# Mutating a minibinder against the phosphocarrier protein HPr

The target is HPr from unclassified Planctomycetota, possibly a single domain of it: MEAKAVVQSAQGLHVRPARIVWENARRFDAEIRIRKGHRDFDVKSIFDIMELDAAKGTELTVRARGADAKKAVNVLVGLIGTDLDAVP

The starting minibinder is: NPVPPKDLGPANLPLQKKLMDQIVGLVKEFFDILRAQGIGKGLEVDPEKEAEARAELSKMSTARLKRVRVLAKRFVAEAAKALKAQEEAERNQ

Structure prediction before any mutation:
């Protein structure tokens, strides 16, 4: 299962938006990866999430494999495509 | 530190161990700050989660560990700044 998303968080996927993505990803029974350019990140790794640091406007490819793959892709694409810095 | 590295797997294990310990401490501090803000519901570092983090870190090169330490420091600093601003705002209300 795979889909693309464009980062909409005003300051990119750093600190709070990155934590939100990471915390949500941990709930799914799936292997979940994000590709940024030629780099591939394990979304469940807090360390990979720290290194992702994708700026607003960056196109990411979310891939998932497992029982929750469809749900995981749909939720994470939605989070990446939301300005999480504007949400309480 | 003049003590030569112990090689228990990937090269330069004493430096890598020092970096790993520092990163784990920073992640724990980061999660503590998030919980103090009320943001980090369910973010507790129990022994099992710490062991998972250390296993992940043990696979990293020294160069990657150095980058992760810098990033972890940034995450802590931003979280601490946000917590302090939140506490100041609450006092001024």

All structures here are predictions, and every binding outcome is computed from them rather than measured.

Variant 1. The mutation L to S at position 57, in the binder's second helix, is predicted to be neutral. Serine still reaches the target's F47, as leucine did, so this contact seems not to need a large hydrophobic side chain. The starting design remains the parent.

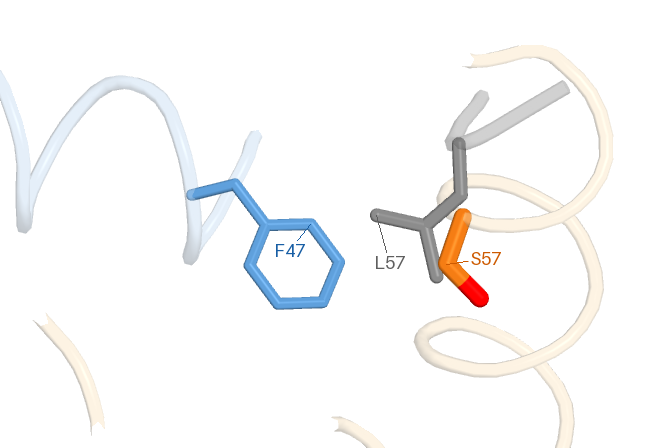
L to S at position 57 beside target F47, with the old side chain gray, the new one orange and target residues blue. Each close-up shows one of several predicted models, with close polar atoms joined by dashes; the description keeps to bonds found in a majority of the models.

Variant 2. Two loop mutations, P to K at position 2 and L to E at position 43, together leave predicted affinity about unchanged. Position 2 makes no steady contact before or after. Glutamate gives up leucine's contact with target W22, which appears dispensable. Neither mutation is kept.

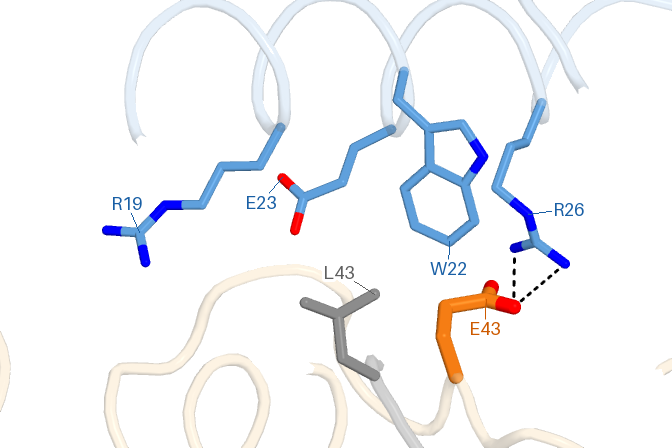
L to E at position 43, with target R19, W22, E23 and R26.

Variant 3. With K to F at loop position 41 and V to I at position 68 in the third helix, predicted affinity increases. F41 meets target R26, where lysine had no steady partner, and binder F75 picks up target H14. I68 keeps valine's contacts with target F47 and E51, and its extra carbon may fill that space better. The two effects cannot be separated, and both mutations enter the new parent.

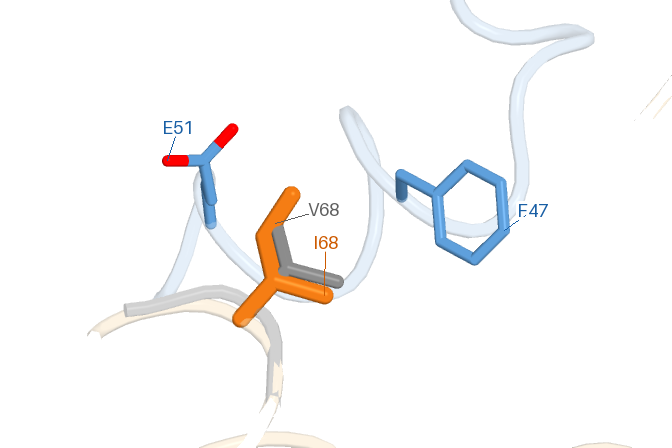
V to I at position 68, with target F47 and E51.

Variant 4. Changing A to E at position 53, in the second helix, scores level with the parent in the prediction. Both residues touch target F47, and the backbone of binder G42 gains a hydrogen bond to target R26 without evident benefit. Alanine stays.

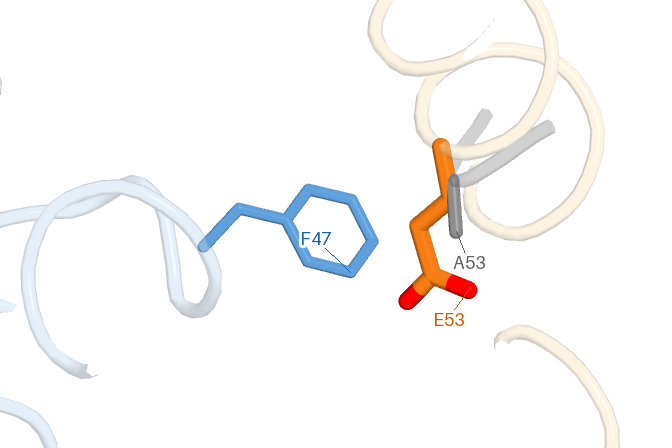
A to E at position 53, next to target F47.

Variant 5. The mutation F to Y at position 41 makes little predicted difference. The ring leaves target R26 and only grazes R27, suggesting that the R26 contact contributes little. The parent keeps F41.

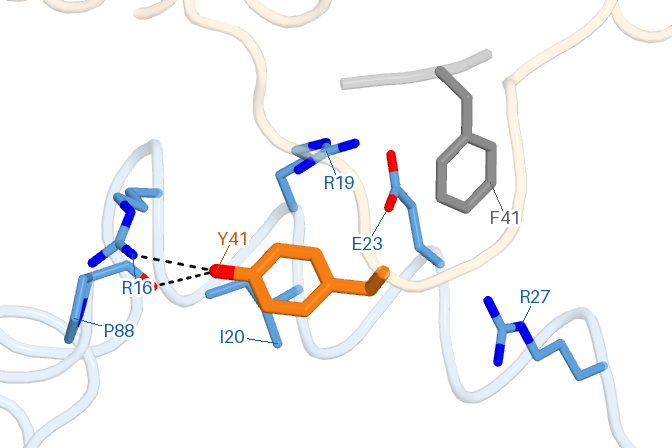
F to Y at position 41, with the old binder laid onto the new pose and target R16, R19, I20, E23, R27 and P88 drawn.

Variant 6. The mutation L to K at position 71, in the third helix, is predicted to be beneficial. Leucine lay against target M50 and E51. Lysine holds on to M50 and forms a salt bridge with target D53, while binder F75 loses H14. A hydrocarbon stem ending in a positive charge plausibly suits this spot, where methionine borders acidic residues. This variant becomes the parent.

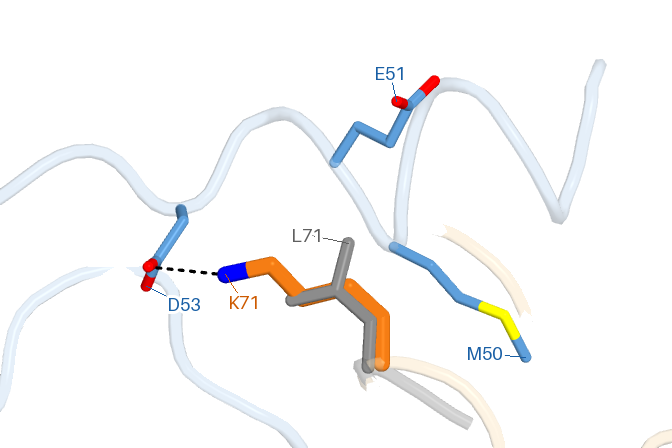
L to K at position 71, with target M50, E51 and D53.

Variant 7. Combining F to S at position 31 in the first helix with E to I at position 56 in the second, this variant scores far below the parent in the prediction. Serine loses the aromatic contact with target W22. Isoleucine still touches target F47 and removes a like-charge pairing with D48, but cannot hydrogen-bond to S45. Binder I23 and I39 also lose target F47 and R19, respectively. Either mutation could be responsible, and both are dropped.

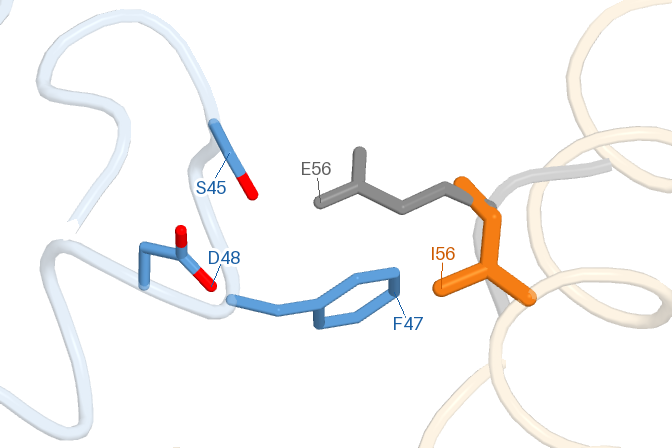
E to I at position 56, with target S45, F47 and D48.

Variant 8. The third-helix pair I to E at position 68 and R to K at position 74 is predicted to be strongly deleterious. No reliable bound arrangement emerges, so new contacts cannot be read. R74 only brushed target V15, whereas I68 sat against F47 and E51. An acid beside that ring and another acid is the likelier problem, though it is not tested alone. The parent stands.

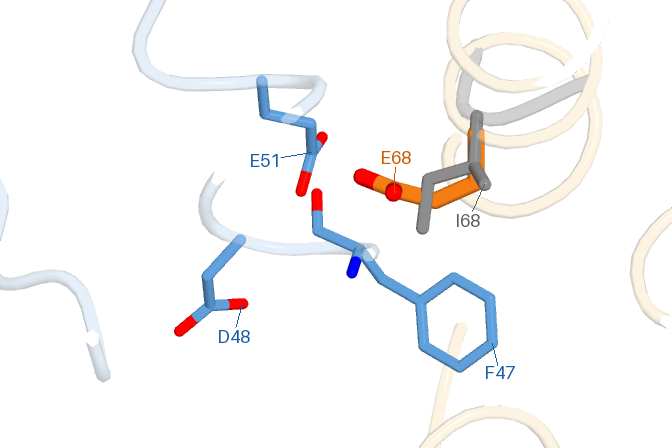
I to E at position 68, with the variant laid onto the earlier design's pose and target F47, D48 and E51 drawn.

Variant 9. With F to Y at position 31, predicted affinity decreases. The ring still meets target W22, but binder F75 loses target A18. The added hydroxyl may fit poorly in this hydrophobic contact and nudge the binder. F31 is retained.

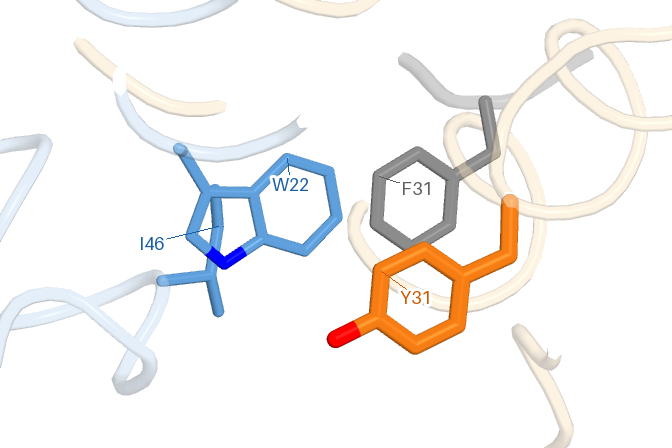
F to Y at position 31, with target W22 and I46.

Variant 10. Pairing L to H at position 43 with F to M at position 75, in the third helix, comes out far behind in the prediction. The binder shifts on the target. H43 leaves target W22 and only skims R19, while M75 keeps target V15 and M50 but loses A18. Since variant 2 tolerated the loss of L43, suspicion falls on removing the F75 ring, although histidine may do its own harm. Both are discarded.

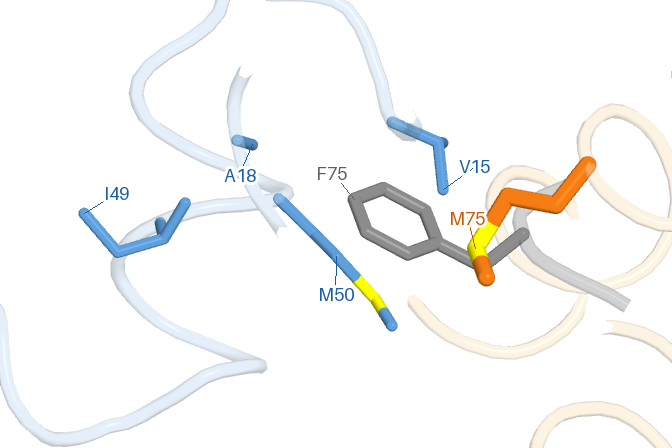
F to M at position 75, with target V15, A18, I49 and M50.

Variant 11. The mutation F to Y at position 30, in the first helix, comes out ahead in the prediction. Phenylalanine had marginal contact with target V15 and R19, and tyrosine has it only with R19. Binder F75 loses target A18, as in variant 9, so that loss need not be harmful. The contacts do not explain the gain. Y30 joins the parent.

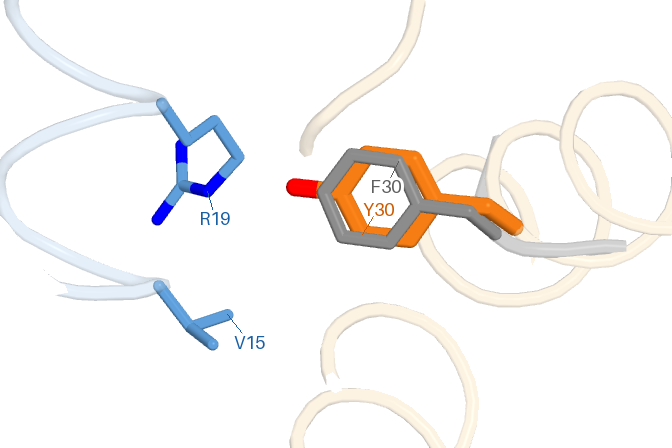
F to Y at position 30, with target V15 and R19.

Variant 12. Replacing F with P at position 41 is neutral in the prediction. In this parent F41 has no steady target contact, and proline makes none either. That tolerance hints that I68 mattered more in variant 3, without proving it. F41 stays.

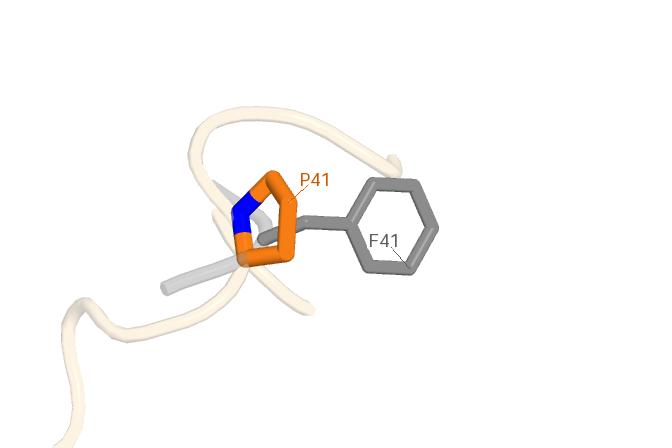
F to P at position 41, with no target residue close enough to draw.

Variant 13. On changing E to R at position 56, predicted affinity decreases sharply. Glutamate sat near the like charge of target D48, whereas arginine forms salt bridges with D42 and D48 and still hydrogen-bonds to S45. However, both this position and binder M60 lose target F47. The longer side chain may disturb the fit around that ring at a cost the salt bridges cannot repay. E56 is kept.

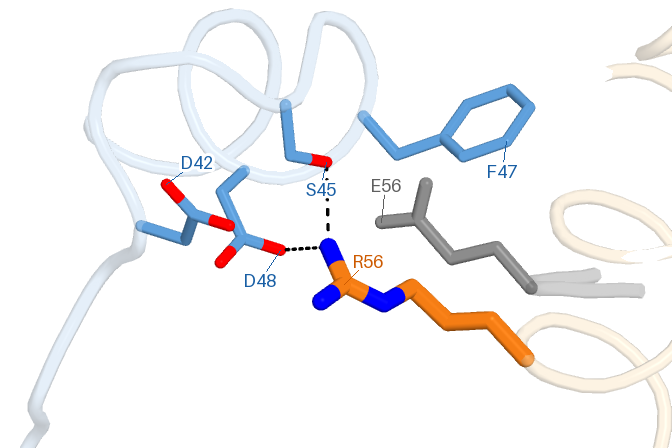
E to R at position 56, with target D42, S45, F47 and D48.

Variant 14. The mutation L to V at position 34, in the first helix, is predicted to be deleterious. Leucine rests against target R19, while valine makes no steady contact, probably because it is too short. The parent is unchanged.

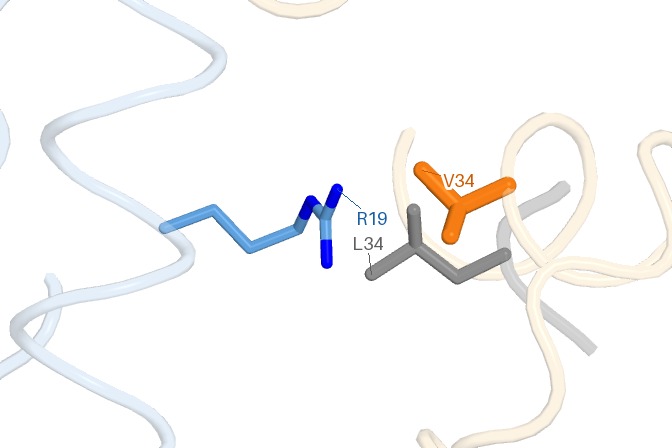
L to V at position 34, beside target R19.

Variant 15. Introducing G to E at loop position 42 leaves predicted affinity much as it was. Both residues only graze target R26, and no salt bridge forms. A nearby opposite charge is apparently not enough, and glycine remains.

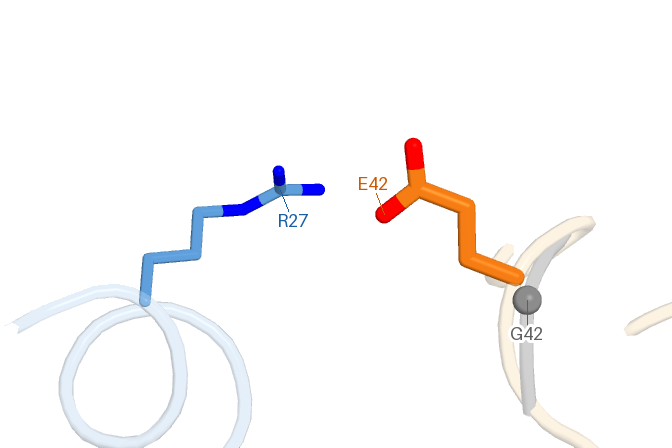
G to E at position 42, with target R27.

Variant 16. The mutation A to W at position 53 is predicted to be neutral. Tryptophan touches target F47, as alanine and glutamate do. Tolerance of such different side chains suggests open space at the rim of the interface. The mutation is not carried forward.

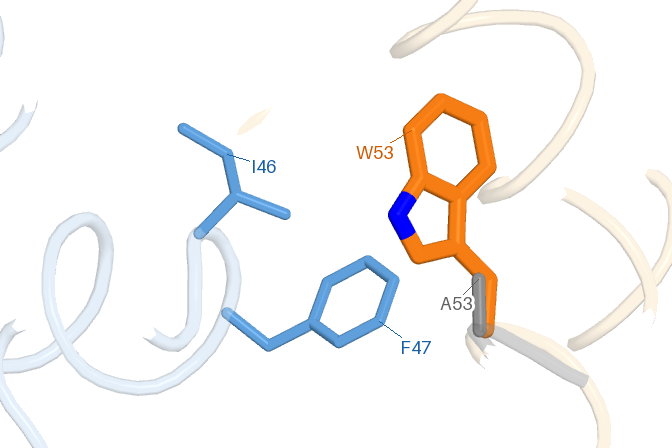
A to W at position 53, with target I46 and F47.

Variant 17. With I to F at position 68, the binder scores far below the parent in the prediction. The ring keeps target F47 and E51 and adds M50, while binder V27 and Y30 gain target F47 and I46, respectively. But binder I23 loses F47, and E56 loses its hydrogen bond to target S45. Phenylalanine is probably too bulky here and rearranges its surroundings. I68 stays.

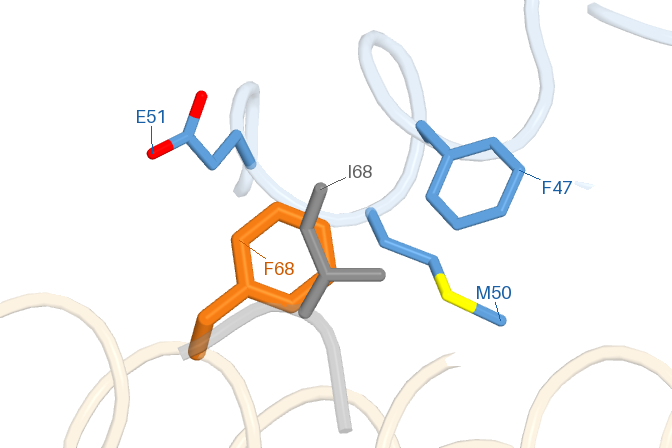
I to F at position 68, with target F47, M50 and E51.

The best design is variant 11, which carries Y30, F41, I68 and K71. It has a confidently modelled interface and is predicted to score far above the start: NPVPPKDLGPANLPLQKKLMDQIVGLVKEYFDILRAQGIGFGLEVDPEKEAEARAELSKMSTARLKRIRVKAKRFVAEAAKALKAQEEAERNQ

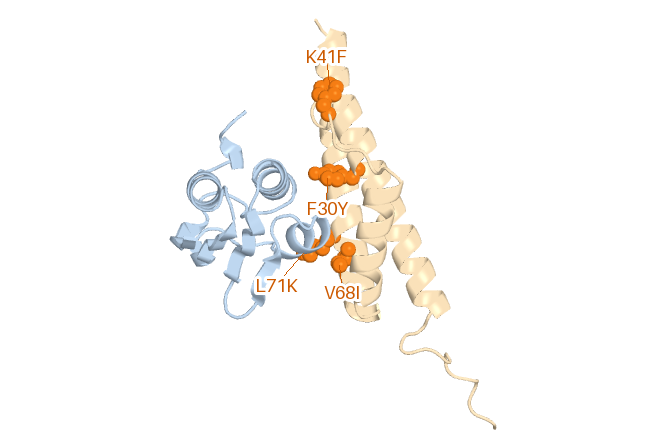
The final complex, with the target pale blue, the binder pale orange and side chains that differ from the start as orange spheres.

The predictions favor a binder that encloses target F47, here using I23, A53, E56, L57, M60 and I68. Position 68 does best with a medium-sized aliphatic side chain, and position 56 with glutamate, which hydrogen-bonds to target S45 while touching F47. Along the neighboring acidic patch, lysine at position 71 is favored, spanning target M50 and D53. Binder R64 pairs with target D48 and E51 but is never varied.

Elsewhere, the predictions favor phenylalanine at position 31 against target W22, leucine at 34 to reach target R19, and probably phenylalanine at 75 over target V15 and M50. Tyrosine is preferred at 30 for unclear reasons. Positions 41, 42, 53 and 57 tolerate the substitutions tried.

The predictions argue against an aromatic ring or, less certainly, an acid at 68, arginine at 56, a hydroxyl on the ring at 31 and a shorter side chain at 34. Extra contacts and salt bridges do not appear to pay when they disturb the fit around target F47.